Scientist: The target is a nuclear transport factor 2 family protein from Comamonadaceae.

Target sequence: MNLEEQLRAERECTRLCNDFAWSVDQCDYDAFVRLFADDGVFERGGQASEGSAAIRSFLDGRPQGRVTRHLCANIRIDMTSAETAVGTCSALMFQAPAESSATPSQPLPVSTPVVVDYVDDYVLTHVGWKFKKRRTMLVFQP

Starting nanobody, numbered sequentially along its chain: QVQLVESGGGLVQVGGSLRLSCVVSGSISSSHSFGWYRQAPGKRREMVADIGGSGSANYAGSVKGRFTISRDNAKKTSYLQMNNVKPEDTGVYYCRLQGGRNYWGQGTQVTVSS

Folding the sequences together gives this model.
Amino acid sequence: MNLEEQLRAERECTRLCNDFAWSVDQCDYDAFVRLFADDGVFERGGQASEGSAAIRSFLDGRPQGRVTRHLCANIRIDMTSAETAVGTCSALMFQAPAESSATPSQPLPVSTPVVVDYVDDYVLTHVGWKFKKRRTMLVFQP
Amino acid sequence: QVQLVESGGGLVQVGGSLRLSCVVSGSISSSHSFGWYRQAPGKRREMVADIGGSGSANYAGSVKGRFTISRDNAKKTSYLQMNNVKPEDTGVYYCRLQGGRNYWGQGTQVTVSS
């Protein structure tokens, strides 16, 4: 793997981390699911969602009206081959439940954030880099 | 920009029926959820019903069995069917769309008269 290919792969895997946070916070679940390989796995709280349909079902179960922001930091990507990588990403997650939804002109009340670490496997597919597996590790909670 | 317009409010007699509509202009995902809320004079805005992208619906206990929320993604529209209305259903009804933040319409008045 030459340096240009390595830098592009690292950039694309970093983008997957940010797009994961953005798409879930925007409730753009089609975009979220496309970040994973067809057989990709999203694991949270000891529960695994395996494949696109299971990941979509998990997203559809999210509380309606809840507003979230996942702020990504400390993204590390390590190439393991020309077509595979591993990484870690930390996130602060703020939320407001549906009952606290205010008028559009008012900001929502701030919550004490949840802090997670993601432990990730990446794979190069015919349509680009994708999550092969993303595991969520709870670090701090209110 | 995302804008919501509610319609279908008006005067309805106790025990009657009314159908509210909420039309969204702008970009929307099929995974965005709709909600209907209402506010009576001097009261807080309260949830009446909501519906997610999968079509799963939730209702406040005071309207369960009488109201039905639905959505038509092709028309970017949510409906609230209000049956067997009661005086306590009087208020301004607001549509909510969740798509990263909550968007609200300007509301439509429903008045239940005896």

Every structure and binding effect we discuss is computed, not measured.

For the first trial, would H32F with S56K make the binder better?

Colleague: Probably not; predicted binding looks unchanged. In the binder's CDR1, His32 rests on target Cys27 and hydrogen-bonds to the backbone of target Gln26. Phenylalanine keeps the packing, but its ring cannot make that bond. In CDR2, Lys56 only grazes target Gln64, as serine does. Neither swap is kept.

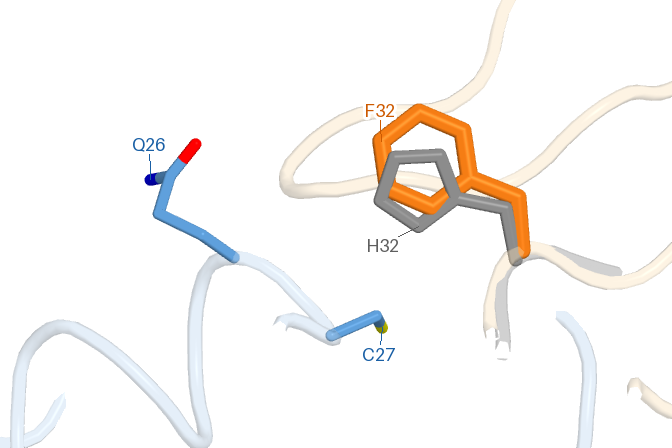
H32F near target Gln26 and Cys27, with the old side chain gray, the new one orange and target residues blue. Throughout, dashed lines are the polar contacts of just the one model drawn; a bond that most other predictions lack is treated as absent in the text.

Scientist: Is it true that H32G with F34Y, both in CDR1, is predicted to bind more poorly than the parent sequence?

Colleague: No, it is predicted to bind more strongly, and becomes the parent sequence. Gly32 gives up histidine's bond and packing, and neither residue at 34 steadily touches the target. But binder Ser31 trades its bonds to target Cys27 and Tyr29 for a backbone-to-backbone bond with Cys27, while binder Ser33 and Gln98 gain bonds to the backbone of target Gly65 and Pro63, respectively. The loops may settle better, though neither swap can be credited alone.

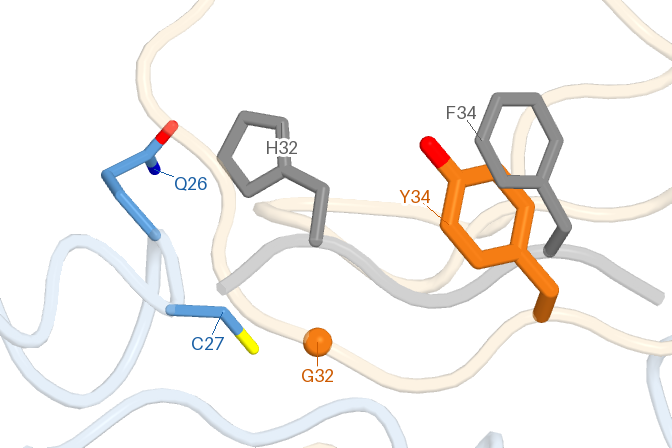
H32G and F34Y, with target Gln26 and Cys27.

Scientist: Suppose someone swaps in S56T and G99L. Is that an upgrade?

Colleague: No, a large predicted downgrade, with no reliable docking. In the parent sequence, the backbone of Ser56 bonds to target Gln64, and Gly99 in CDR3 skims target Asp25, Gln26 and Cys27. Since position 56 tolerated lysine earlier, I suspect leucine lacks room at 99.

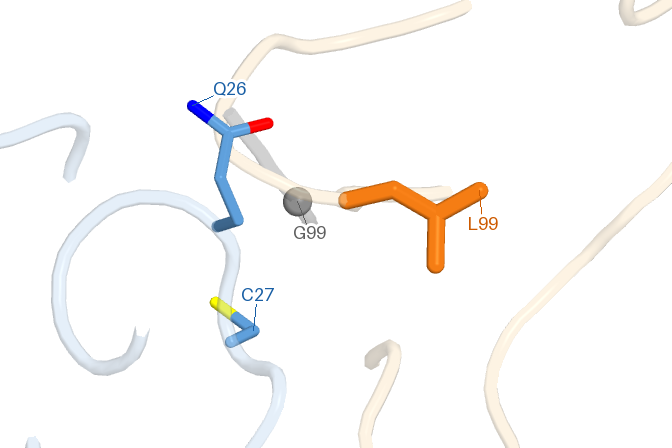
G99L beside target Gln26 and Cys27.

Scientist: Could G32L with N58H boost predicted affinity?

Colleague: No, it is predicted to reduce binding greatly. Binder Gly32 and CDR2's Asn58 only brush target Cys27 and Gln64, respectively. In the variant, Leu32 lies against target Trp22, and His58 against target Cys27 and Tyr29. The binder has docked differently, so these contacts do not simply add to the old ones.

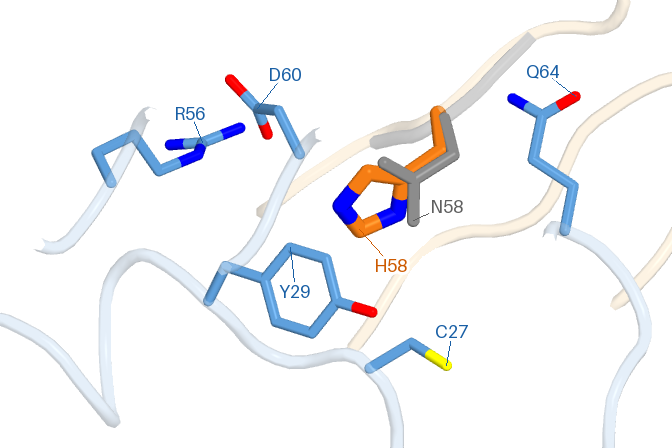
N58H with target Cys27, Tyr29 and Gln64, the old binder laid onto the new pose.

Scientist: What is the predicted consequence of S54N with N102T?

Colleague: Decline. It is steep, and no convincing complex forms. Ser54 in CDR2 hardly meets target Asp60, but Asn102 in CDR3 packs against and hydrogen-bonds to both target Ser101 and the backbone of target Gly65. Shorter, branched threonine may fail to bridge them, although Asn54 could contribute too.

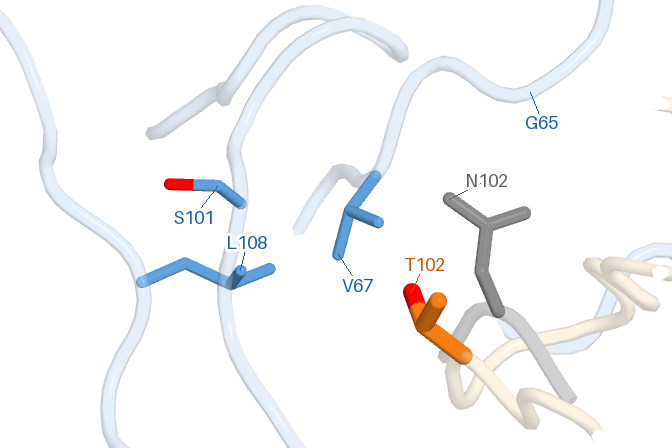
N102T near target Gly65 and Ser101.

Scientist: Could S54G alone give a tighter hold?

Colleague: Yes, the modelled hold is tighter, and Gly54 joins the parent sequence. Like serine, it just grazes target Asp60. The new contact is elsewhere, between binder Arg45 and target Ala102. Glycine permits backbone angles that other residues resist, which may ease the CDR2 turn, but the local contacts don't explain the gain.

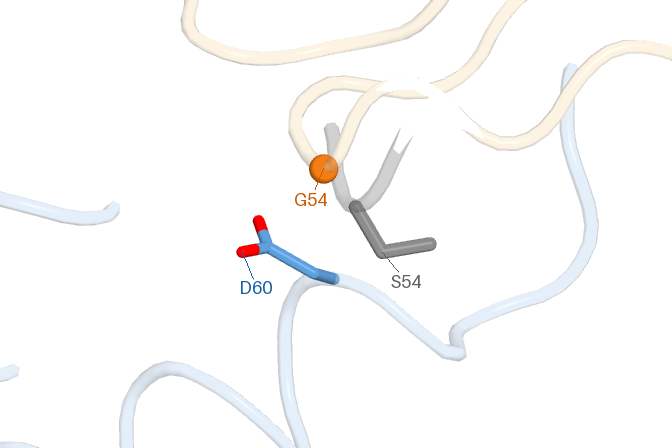
S54G beside target Asp60.

Scientist: Would I51L make the binder better?

Colleague: Probably not; predicted binding looks about the same, so Ile51 stays. Its backbone, in CDR2, hydrogen-bonds to target Gln64, whereas Leu51 makes only glancing contact. Losing that bond appears to cost little here.

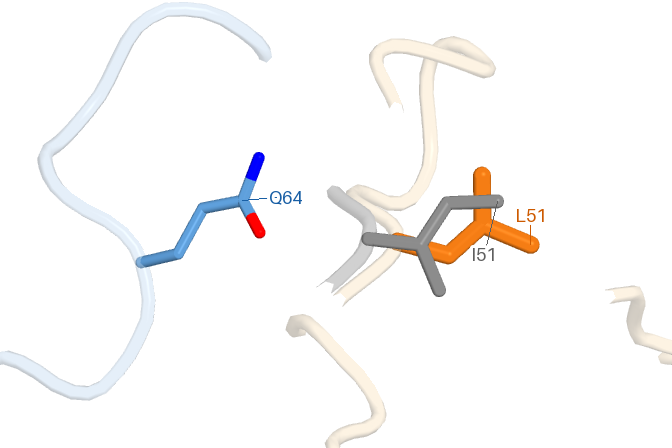
I51L near target Gln64.

Scientist: Is it true that R96S with G99F, both in CDR3, is expected to bind more poorly than the parent sequence?

Colleague: Yes, far more poorly in the prediction, which finds no dependable pose. Binder Arg96 has only slight contact with target Gly65, while Gly99 lies by target Asp25 to Cys27. A phenyl ring may crowd that stretch, as I suspected of leucine, though losing arginine could also unsettle the loop.

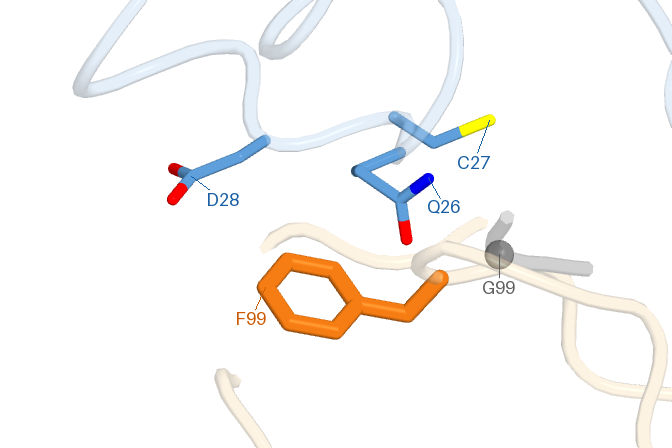
G99F beside target Gln26, Cys27 and Asp28.

Scientist: Suppose someone swaps in G53R. Is that an upgrade?

Colleague: No, a large predicted downgrade. Gly53 in CDR2 lightly touches target Asp60, which might seem a partner for arginine. Instead, Arg53 ends up near target Arg56, positive against positive, and binder Arg45 loses its contact with target Ala102. Repulsion plausibly adds to the cost of replacing a small, flexible residue.

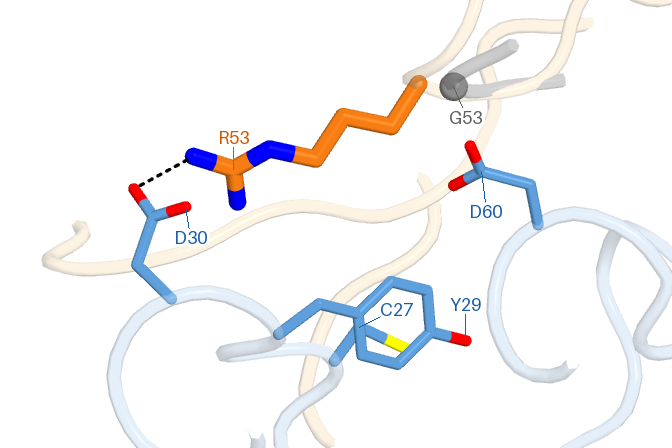
G53R with target Tyr29, Asp30 and Asp60.

Scientist: Could S31A with I51L boost computed affinity?

Colleague: No, computed binding weakens. Ala31 still rests on target Tyr29 but lacks serine's backbone bond to target Cys27, while Leu51 keeps its bond to target Gln64 this time. Binder Gln98 loses its bond to target Pro63, and gains by binder Asn102 and Trp104 at target Ser101 don't compensate. I51L alone was neutral, which points toward S31A. Serine's hydroxyl may help position the CDR1 backbone.

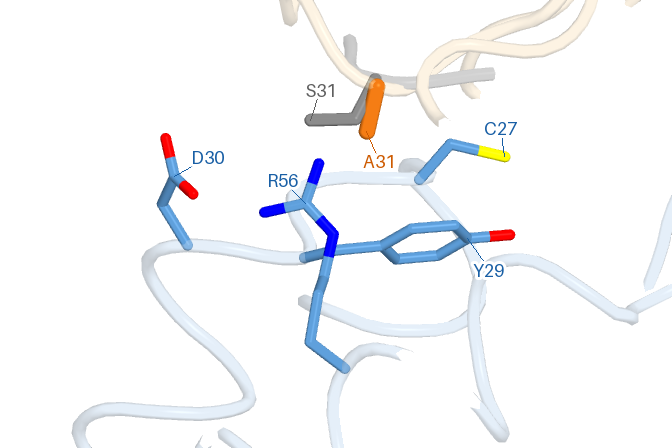
S31A near target Cys27 and Tyr29.

Scientist: What is the predicted consequence of G53S with G54A?

Colleague: Decline. Both glycines merely skim target Asp60, whereas Ser53 hydrogen-bonds to it and Ala54 packs against it. Binder Ser31 also gains a bond to the backbone of target Tyr29. Those additions don't account for a loss, so I infer that the turn may pay a price in strain for giving up its glycines.

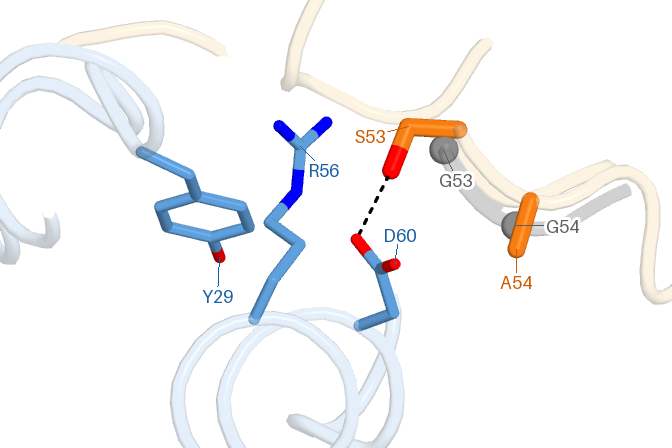
G53S and G54A with target Tyr29, Arg56 and Asp60.

Scientist: Could D50I with G100A give a tighter hold?

Colleague: No, the modelled hold is much looser. In CDR2, Ile50 lies against target Gln64 as aspartate does, and in CDR3, Ala100 retains glycine's backbone bond to target Arg69. But the backbones of binder Ile51 and Ser56 lose their bonds to Gln64. Either branched isoleucine or the added methyl at 100 might nudge the loops out of place.

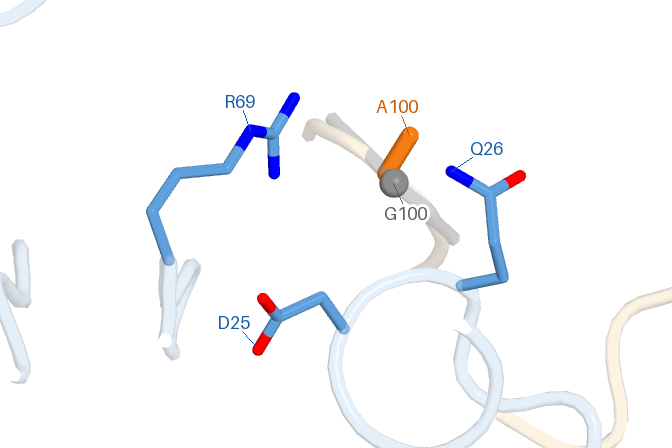
G100A near target Asp25, Gln26 and Arg69.

Scientist: Would G32L on its own make the binder better?

Colleague: Probably not; predicted binding looks far worse, with no trustworthy pose. Gly32 only brushes target Cys27, and replacing it is enough to upset docking without N58H. Size cannot be the whole reason, since histidine and phenylalanine both fitted in the starting design. Perhaps leucine's shape doesn't suit CDR1 as it now sits, alongside binder Tyr34.

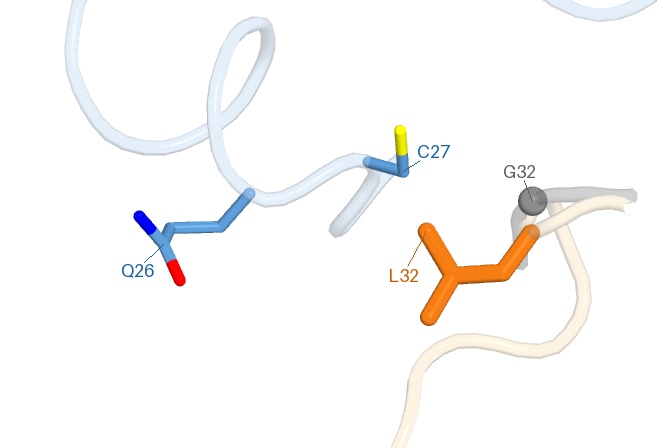
G32L near target Gln26 and Cys27, the variant laid onto the earlier design's pose.

Scientist: Is it true that D50M with G52R, both in CDR2, is expected to bind more poorly than the parent sequence?

Colleague: No, it is predicted to bind more strongly, and both swaps enter the parent sequence. Met50 keeps the packing on target Gln64. Gly52 offers a backbone bond to Gln64, but Arg52 reaches further, bonding to the backbone of target Asp60 and Arg62 and lying against target Gly61 and Gln64. Arginine's hydrogen-bond donors suit backbone carbonyls well.

Binder Ser29 and Asn58 also gain bonds to target Asp28 and Gln64, respectively, while binder Ser33 and Ser56 lose theirs to Gly65 and Gln64. Arg52 shows the clearer change, but the credit belongs to the pair.

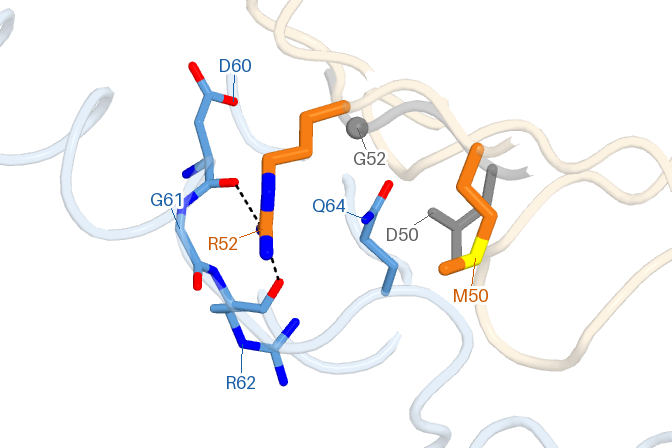
G52R and D50M with target Asp60, Gly61, Arg62 and Gln64.

Scientist: Suppose someone swaps in G32F and M50D. Is that an upgrade?

Colleague: No, a large predicted downgrade. Phe32 presses on target Cys27, which glycine only grazes, and Asp50 still meets target Gln64. However, binder Ser29 loses its bond to target Asp28. Binder Ser31 exchanges its backbone pairing with Cys27 for a bond to target Tyr29, and binder Ser33 bonds to Gln64 instead of packing there. The ring may displace CDR1, but Phe32 was tolerated earlier, and losing methionine may matter too.

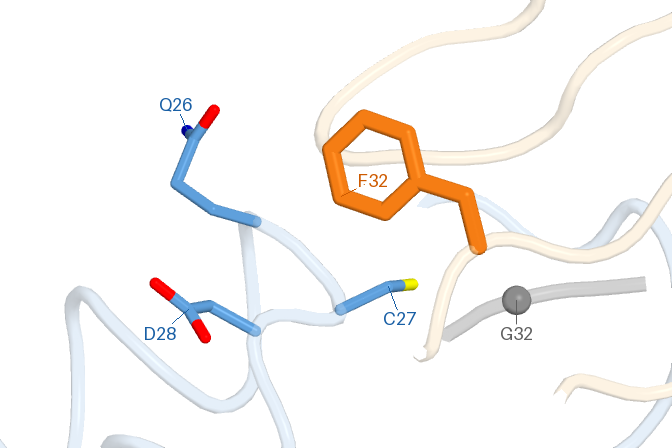
G32F beside target Gln26, Cys27 and Asp28.

Scientist: Could G53D with G99T boost predicted affinity?

Colleague: No, predicted binding falls sharply. Asp53 forms a salt bridge with target Arg56 but also approaches negatively charged target Asp30. Thr99, like glycine, just skims target Asp25 to Cys27. The binder shifts: its Arg52 gains packing on target Asp60, but its Ser29 and Ser31 lose their grip on target Cys27 to Tyr29. Mixed charges near position 53 may make either sign awkward, though threonine could share the blame.

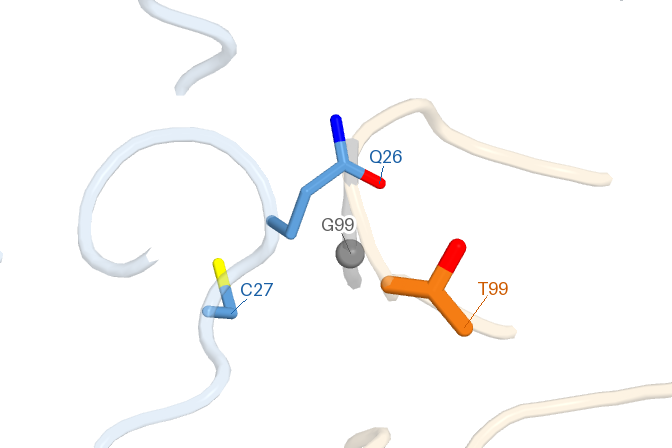
G99T near target Gln26 and Cys27.

Scientist: What is the predicted consequence of S33A with G100K?

Colleague: Decline. It is severe, leaving no credible docking. In the parent sequence, Ser33 in CDR1 rests against target Gln64, and the backbone of Gly100 bonds to target Arg69. Lysine would bring bulk and positive charge near that arginine, a plausible problem, though its effect cannot be separated from alanine's.

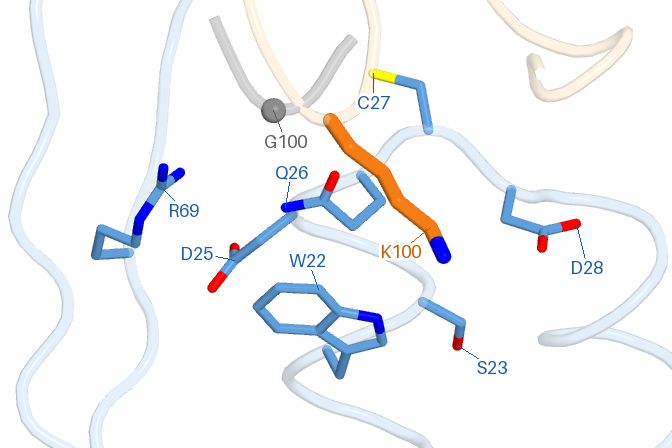
G100K with target Asp25, Gln26 and Arg69, the variant laid onto the earlier design's pose.

Scientist: Could S31L with M50L give a tighter hold?

Colleague: No, the modelled hold is much looser. Leu50 still contacts target Gln64, but Leu31 only brushes target Cys27, losing serine's backbone bond there and its packing on target Tyr29. Binder Ser29 moves from target Asp28 to Gln26, and binder Ser30 picks up contacts with both. Binder Ser33 and Arg52 lose their packing on target Gln64 and Gly61, respectively. CDR1 seems to slip, perhaps because leucine is too bulky at 31, though M50L may contribute.

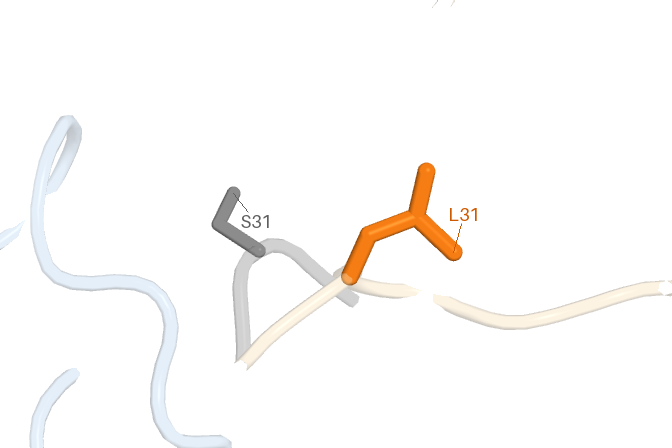
S31L, with the old binder laid onto the new pose and no target residue near enough to draw.

Scientist: Which design is best overall?

Colleague: The one carrying H32G, F34Y, D50M, G52R and S54G. It is predicted to bind far better than the starting nanobody, with a confidently modelled interface.

Its sequence is: QVQLVESGGGLVQVGGSLRLSCVVSGSISSSGSYGWYRQAPGKRREMVAMIRGGGSANYAGSVKGRFTISRDNAKKTSYLQMNNVKPEDTGVYYCRLQGGRNYWGQGTQVTVSS

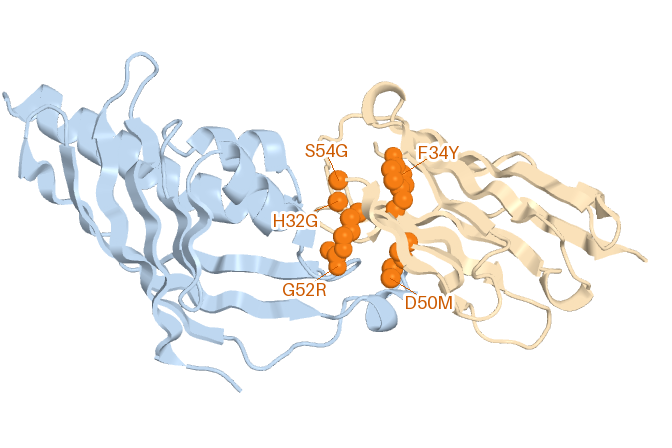
The final complex, target pale blue and binder pale orange, with side chains that differ from the start as orange spheres.

Scientist: What does this target want from a binder?

Colleague: The predictions favor polar groups that meet its backbone, especially at Cys27 and from Asp60 to Arg66. In the binder's CDR1, that means small serines: Ser29 bonding to target Asp28, Ser31 against Cys27 and Tyr29, and Ser33 against Gln64. In CDR2, they favor flexible Met50 paired with long, hydrogen-bond-donating Arg52, with Asn58 bonding to target Gln64. In CDR3, the amides of Gln98 and Asn102 hold the target's backbone around Gly65, and Gly100 meets target Arg69. Framework Trp104 adds ring packing on target Pro104.

They also favor glycine at binder positions 32, 53, 54, 99 and 100, although many replacements were tried only in pairs. They disfavor leucine at 32, charge at 53 and replacing Ser31. Extra contacts are not enough when the loops shift or lose flexibility to make them.